The target is an immunoglobulin C1-set domain-containing protein from Cyprinoidei.

Target sequence: MARVKPRVKVMNPFCNETGVVQMTCLATGFYPRHINLTLFQDDQPVIEERITGGELLPNADGTYQMRKSVELTVKEKGTPTHLLTKQ

Starting minibinder sequence: GEVEVEMELVEESGDYRLFEAEVESDDDDYAAIFFFLYPGSKSATFFFAFEPEVEDPERLSELLRKVRRAFRDYSVEEARRRARELIKSFFQ

Every structure here is computed rather than measured, and every verdict on binding is a prediction drawn from a modelled interface.

Mutating the binder's Phe47 to Leu and Phe48 to Tyr makes predicted binding weaker. In the starting design, the first incumbent, both sit on the fourth strand: Phe47 pairs its backbone with target Phe40, and Phe48 packs against target Met23, Cys25 and Leu39. The mutant shifts position, leaving Leu47 grazing target Leu39 and Tyr48 grazing target Asn36 and Thr38. Losing both strand pairing and hydrophobic packing probably explains the decline.

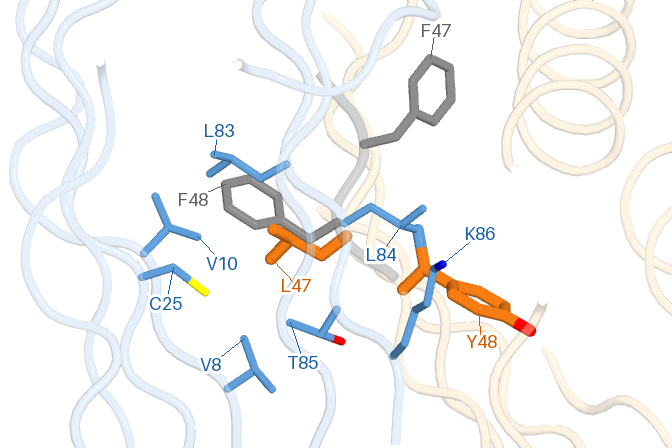
Phe47 to Leu and Phe48 to Tyr, with the old binder laid onto the new pose, old side chains gray, new ones orange and target residues, including Val8, Val10 and Cys25, blue. These views use one predicted model apiece and draw its polar contacts as dashes; the text follows the consensus of the predictions, so the two can differ.

The Phe35 to Asp mutant is set against the incumbent, and its predicted binding is far inferior. Phe35, on the binder's third strand, rests on target Val8 and Val10; with Asp there, no reliable bound arrangement emerges. A carboxylate is costly to bury and cannot replace a ring against two valines, which is the likely trouble.

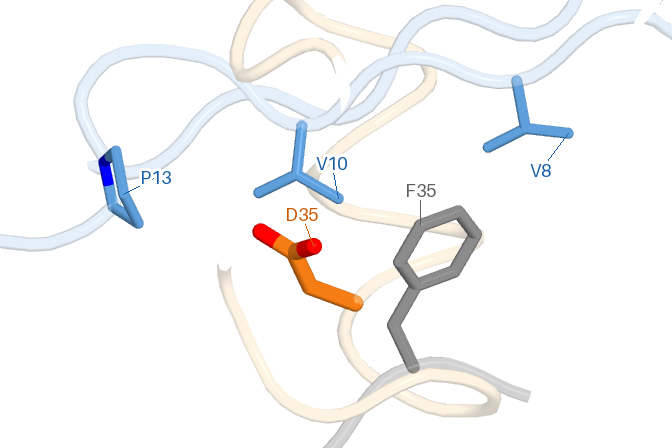
Phe35 to Asp, laid onto the earlier design's pose, with target Val8, Val10 and Pro13.

Consider Thr45 to Ile with Phe47 to Leu. The pair helps predicted binding, and this mutant becomes the incumbent. Binder Thr45 gives up hydrogen bonds to target Asp42, and as the pose shifts, Ile45 settles against target Val21, Met23, Leu72 and Val74. Leu47 trades backbone pairing for packing on target Cys25, Leu37 and Leu39. Binder Phe36 and Tyr38 also reach target Pro13, and Tyr38 meets target Cys15.

The fourth strand appears to have slipped by one residue, so that Ile45 and Leu47 cover much of the hydrophobic surface previously held by binder Phe46 and Phe48. Leu47 was also in the first mutant, so its value seems to depend on its neighbours.

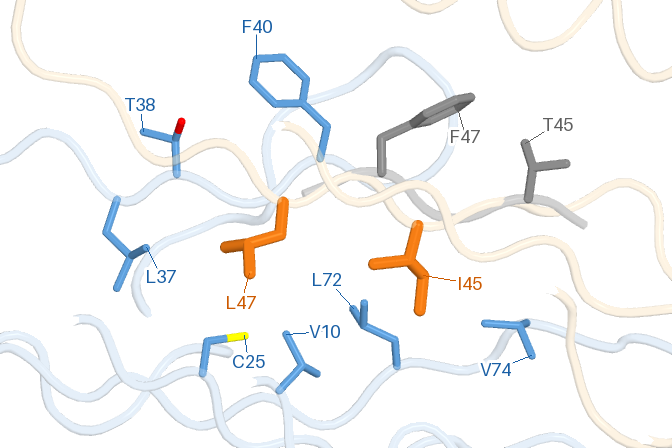
Thr45 to Ile and Phe47 to Leu, with the old binder laid onto the new pose, beside target residues including Cys25, Leu37, Leu72 and Val74.

It seems from the prediction that the mutant with Asp28 to Trp and Tyr30 to Trp binds about as strongly as the incumbent, which stays. On the binder's third strand, Trp30 keeps the tyrosine's packing on target Lys5 and Pro6 and adds target Ile35. In the preceding loop, Asp28 only brushed target Arg3 and Trp28 finds no stable partner, while binder Asp29 forms a salt bridge with that arginine. The extra aromatic bulk brings no evident gain.

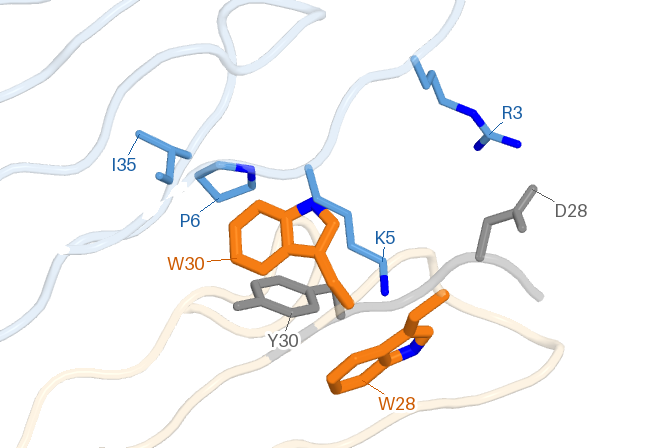
Asp28 to Trp and Tyr30 to Trp, with target Arg3, Lys5, Pro6 and Ile35.

The thing to know about Pro57 to Leu is that it leaves the predicted interaction essentially alone. Pro57, in the binder's helix, has no lasting contact, whereas Leu57 reaches target Phe40. Other binder residues already cover that ring, so more packing may add little. The mutation is not kept.

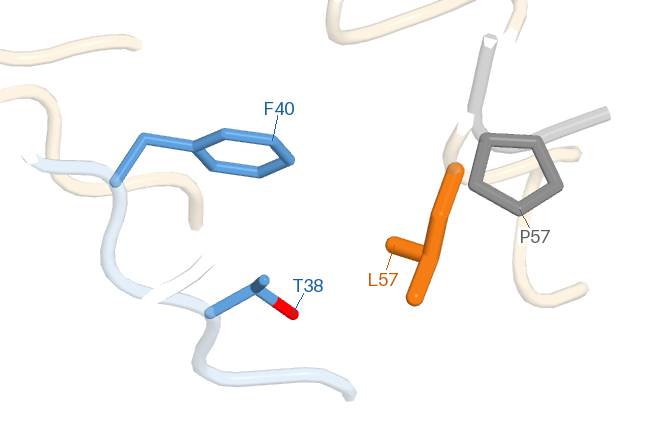
Pro57 to Leu, with target Thr38 and Phe40.

A note on Ser61 to Asn: probably a worse binder, by prediction. From the binder's helix, Ser61 hydrogen-bonds to the backbone of target Asp43. Asn61 loses that bond and only skims target Phe40, Asp43 and Pro45, while binder Phe46 and Phe48 lose packing on target Asp42 and Phe40, respectively. The short hydroxyl seems to fit where a longer amide does not.

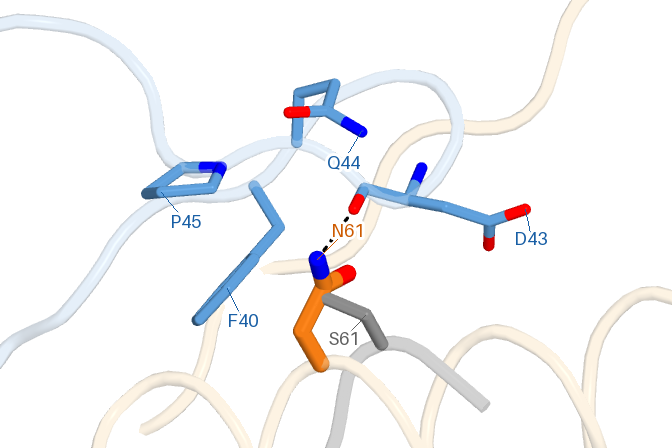
Ser61 to Asn, with target Phe40, Asp43, Gln44 and Pro45.

Ala32 to Gln makes predicted binding stronger and is carried forward. Ala32, on the binder's third strand, has no steady partner, but the longer glutamine lies against target Val8. Elsewhere, binder Phe34 gains packing on target Val10, binder Asp15 bonds to the backbone of target Cys15, and binder Asp28 pairs with target Arg3, although Ile45 leaves target Val21. The benefit may come from this wider settling as much as from the new side chain.

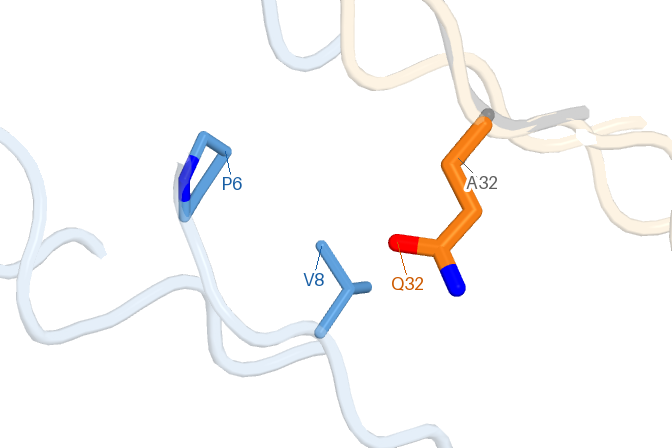
Ala32 to Gln, with target Pro6 and Val8.

Set against the incumbent, the mutant with Ile45 to Glu and Phe50 to Arg is found far inferior in predicted binding. Binder Ile45 packed on target Met23, Leu72 and Val74, and Phe50, further along the strand, lay against target Asn36 and paired with its backbone. The mutant has no dependable pose. Placing a charge in the hydrophobic patch is a plausible cause, but the arginine may share the blame.

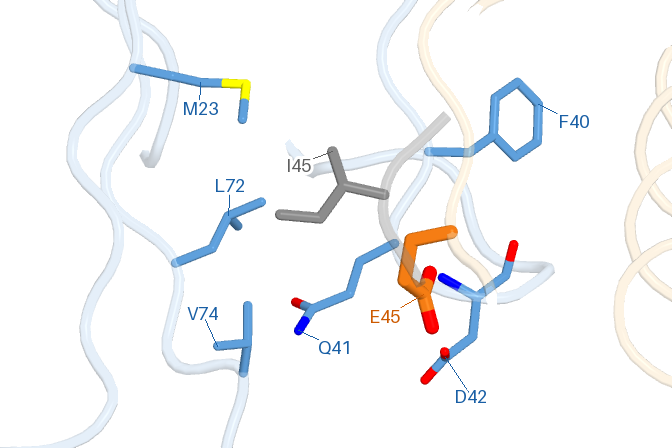
Ile45 to Glu, laid onto the earlier design's pose, with target residues including Met23, Leu72 and Val74.

Take Tyr38 to His with Ser43 to Thr. Together they hurt predicted binding. Tyr38, on the binder's third strand, hydrogen-bonds to the backbone of target Pro13 and packs on target Val21 and Val74; the shorter histidine keeps only Val74. On the fourth strand, Thr43 still touches the target but lacks serine's hydrogen bonds to target Gln41 and the Val74 backbone. Either loss could matter, and neither mutation is kept.

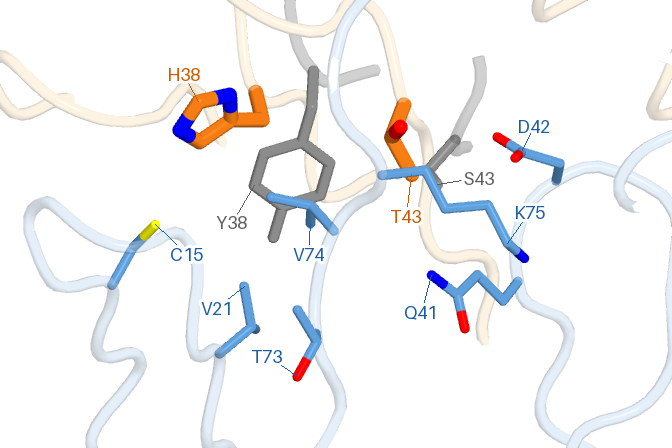
Tyr38 to His and Ser43 to Thr, with target residues including Val21, Gln41 and Val74.

It seems that the mutant with Phe48 to Asp and Phe50 to Arg binds far less strongly than the incumbent in the model. Binder Phe48 paired with the backbone of target Thr38 and packed on target Phe40, while Phe50 held target Asn36. The pose moves, with Asp48 hardly reaching target Asn36 and Arg50 making no lasting contact. Backbone bonds need no particular side chain, so their loss suggests that these charges unseat the strand.

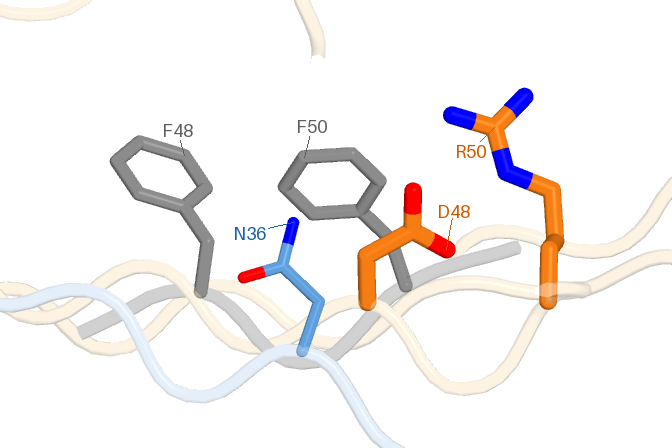
Phe48 to Asp and Phe50 to Arg, with the old binder laid onto the new pose, near target Asn36.

What matters about Glu53 to Ile is that the predicted interaction stays about the same. Glu53, in the loop after the binder's fourth strand, leans on target Asn36, and Ile53 lets go. The salt bridge from binder Asp28 to target Arg3 also disappears. Both contacts look dispensable here, and the incumbent stands.

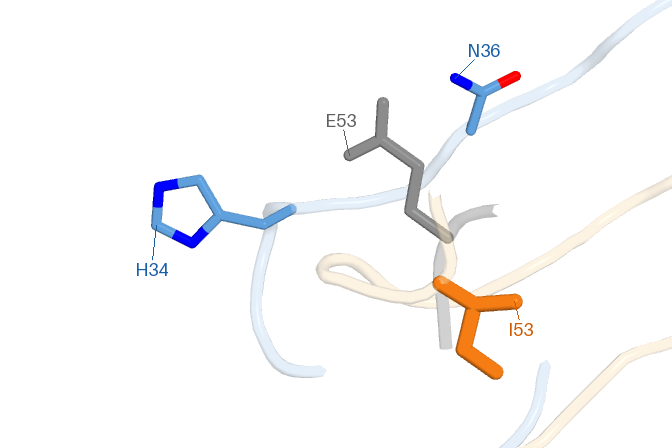
Glu53 to Ile, with target His34 and Asn36.

A note on Ser61 to Asp with Leu64 to His: the prediction points to a worse binder. In the binder's helix, Asp61 touches target Phe40 but drops the bond to the target Asp43 backbone. Leu64 packed on both those residues, whereas His64 merely brushes target Asp42 and Asp43. Binder Arg65 also loses its salt bridge to target Asp43. An added acid beside this acidic loop and the loss of leucine's packing could both contribute.

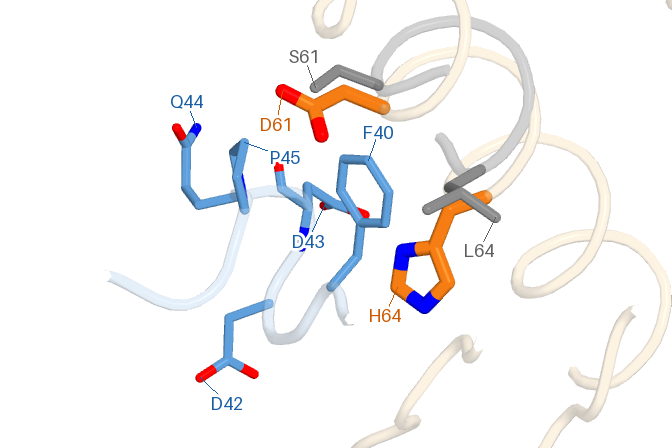
Ser61 to Asp and Leu64 to His, with target residues including Phe40, Asp42 and Asp43.

Glu24 to Leu with Tyr38 to His makes predicted binding weaker. On the binder's second strand, uncharged Leu24 cannot keep the salt bridge to target Lys5. His38 again holds target Val74 while losing target Val21 and the Pro13 backbone bond. The repeat casts suspicion on histidine, though it is never tested alone.

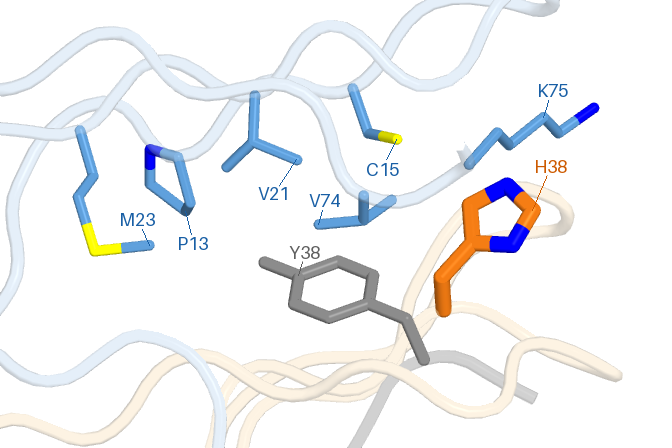
Tyr38 to His, with target residues including Pro13, Val21 and Val74.

The mutant with Tyr38 to Gln and Ser61 to Gly is compared with the incumbent, and its predicted binding is inferior. The pose shifts, and binder Gln38 packs on target Cys15 in place of the tyrosine's contacts with target Pro13, Val21 and Val74. Gly61 has no hydroxyl to offer the target Asp43 backbone. Both positions thus lose the same hydrogen bonds as in their earlier mutants, suggesting that the original side chains have the reach and geometry needed.

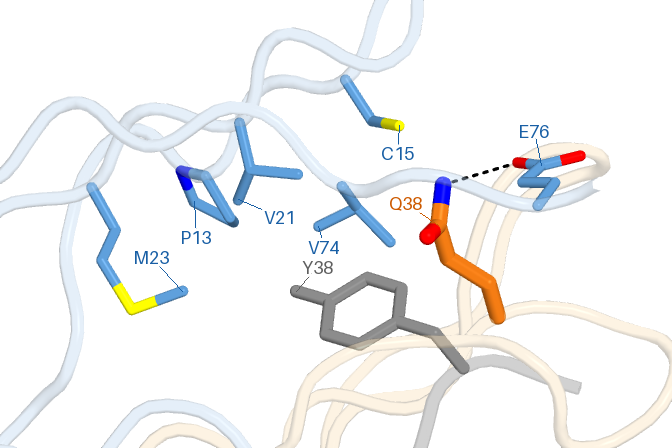
Tyr38 to Gln, with target residues including Pro13, Cys15, Val21 and Val74.

Consider Phe36 to Tyr with Phe48 to Val. The pair helps predicted binding and gives a new incumbent. Binder Tyr36 packs on target Val10, Pro13 and Met23 just as phenylalanine did, and Val48 keeps both the backbone pairing with target Thr38 and the packing on target Phe40. Binder Ile45 regains target Val21 and binder Glu22 pairs with target Lys5, while several contacts gained with Gln32 fade. Valine's preference for strands may help, but the contacts do not clearly explain the gain or assign it to either mutation.

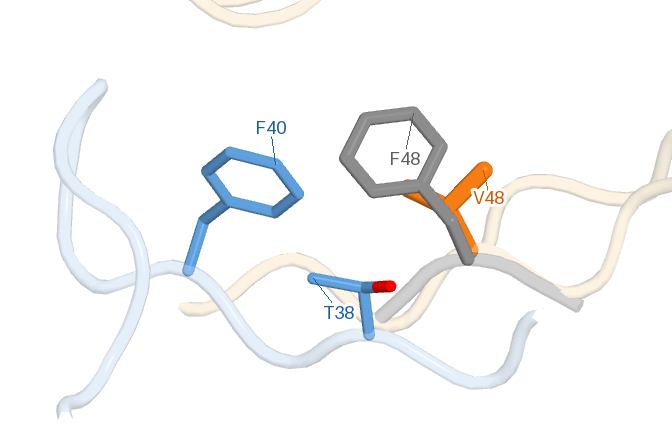
Phe48 to Val, with target Thr38 and Phe40.

It seems that the mutant with Ser43 to Arg and Glu53 to Gln binds less strongly than the incumbent, as modelled. Binder Arg43 turns serine's hydrogen bond with target Asp42 into a salt bridge and still packs on target Val74. Gln53, however, leaves target Asn36, binder Phe50 loses a hydrogen bond to that residue, and binder Glu51 trades target His34 for a salt bridge with target Arg3. The new charge pairs apparently do not offset the loosened strand end.

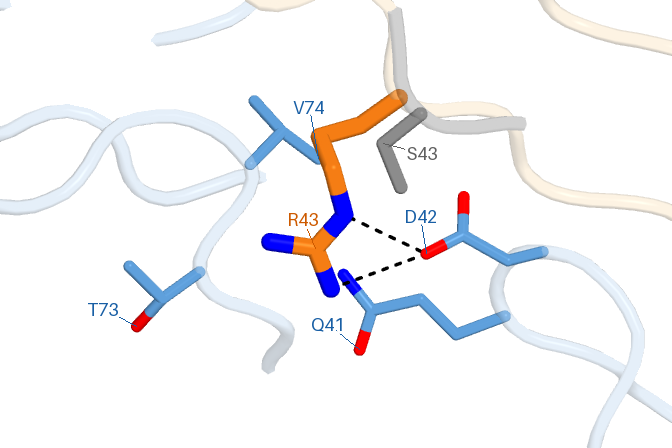
Ser43 to Arg, with target Gln41, Asp42, Thr73 and Val74.

The point about Glu51 to Ala is that it weakens the predicted interaction. At the end of the binder's fourth strand, Glu51 hydrogen-bonds to target His34, which alanine cannot do. Neighbouring Phe50 also loses a bond to target Asn36, so the glutamate probably helps hold this end in place.

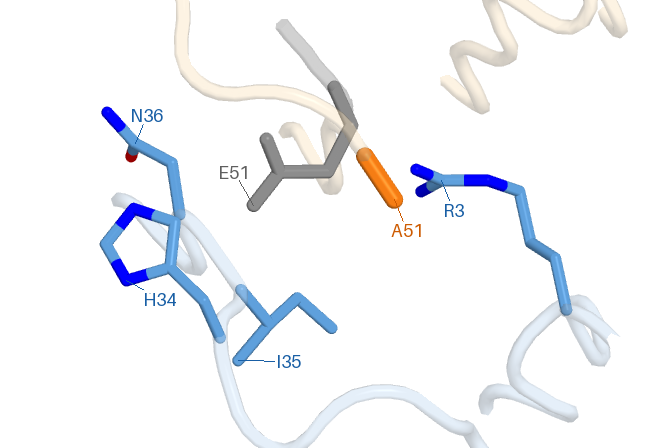
Glu51 to Ala, with target Arg3, His34, Ile35 and Asn36.

A note on Ala44 to Arg with Glu53 to Leu: probably a worse binder, according to the model. Arg44, on the binder's fourth strand, keeps alanine's backbone bonds to target Asp42 without adding a salt bridge. Leu53 scarcely meets target Asn36, and the bonds from binder Phe50 to target Asn36 and binder Glu51 to target His34 lapse again. That loosening may explain the result, though Ile53 was tolerated earlier, so position 53 cannot simply be blamed.

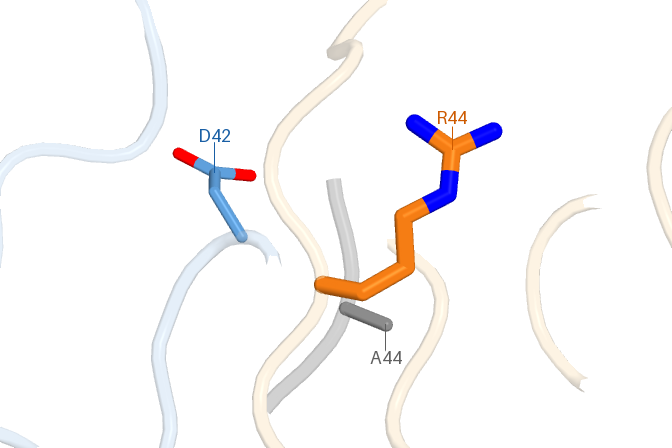
Ala44 to Arg, with target Asp42.

The best design overall carries Ala32 to Gln, Phe36 to Tyr, Thr45 to Ile, Phe47 to Leu and Phe48 to Val. It is predicted to bind far better than the start, with a confidently modelled interface.

Final sequence: GEVEVEMELVEESGDYRLFEAEVESDDDDYAQIFFYLYPGSKSAIFLVAFEPEVEDPERLSELLRKVRRAFRDYSVEEARRRARELIKSFFQ

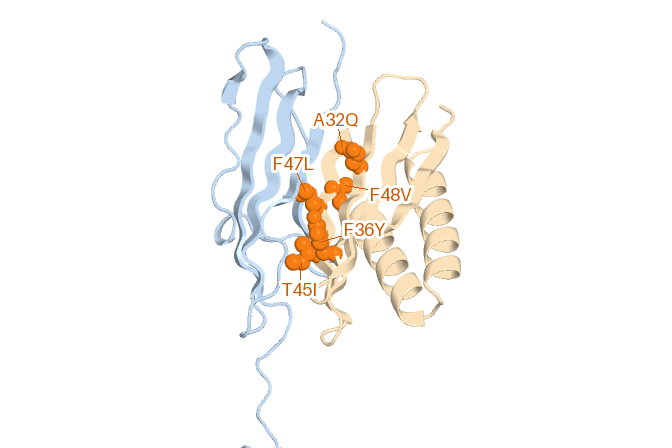
The final complex, with the target pale blue, the binder pale orange and side chains that differ from the start as orange spheres.

The predictions favor a binder strand that pairs with the target's backbone at Asn36, Thr38, Phe40 and Asp42. Aliphatic side chains suit binder positions 45 and 47, with Ile against target Val21, Met23, Leu72 and Val74, and Leu against target Cys25, Leu37 and Leu39. Val48 and Phe50 continue that strand with nonpolar side chains. Alongside it, the predictions favor an aromatic ring at binder position 36 over target Val10, Pro13 and Met23, and Tyr38 for both packing and its bond to the target Pro13 backbone. Gln is preferred to Ala at binder position 32, although its contact with target Val8 does not persist in the final model.

At the margins, the favored residues are binder Ser61 against the target Asp43 backbone, binder Glu51 against target His34, and binder Leu64 over target Phe40, with binder Arg65 and Arg68 meeting the target's acidic loop. The predictions argue against charges in place of binder Phe35 or the strand's hydrophobic residues, against replacing Tyr38 or Ser61, and against counting on extra peripheral bulk or a new salt bridge to improve binding.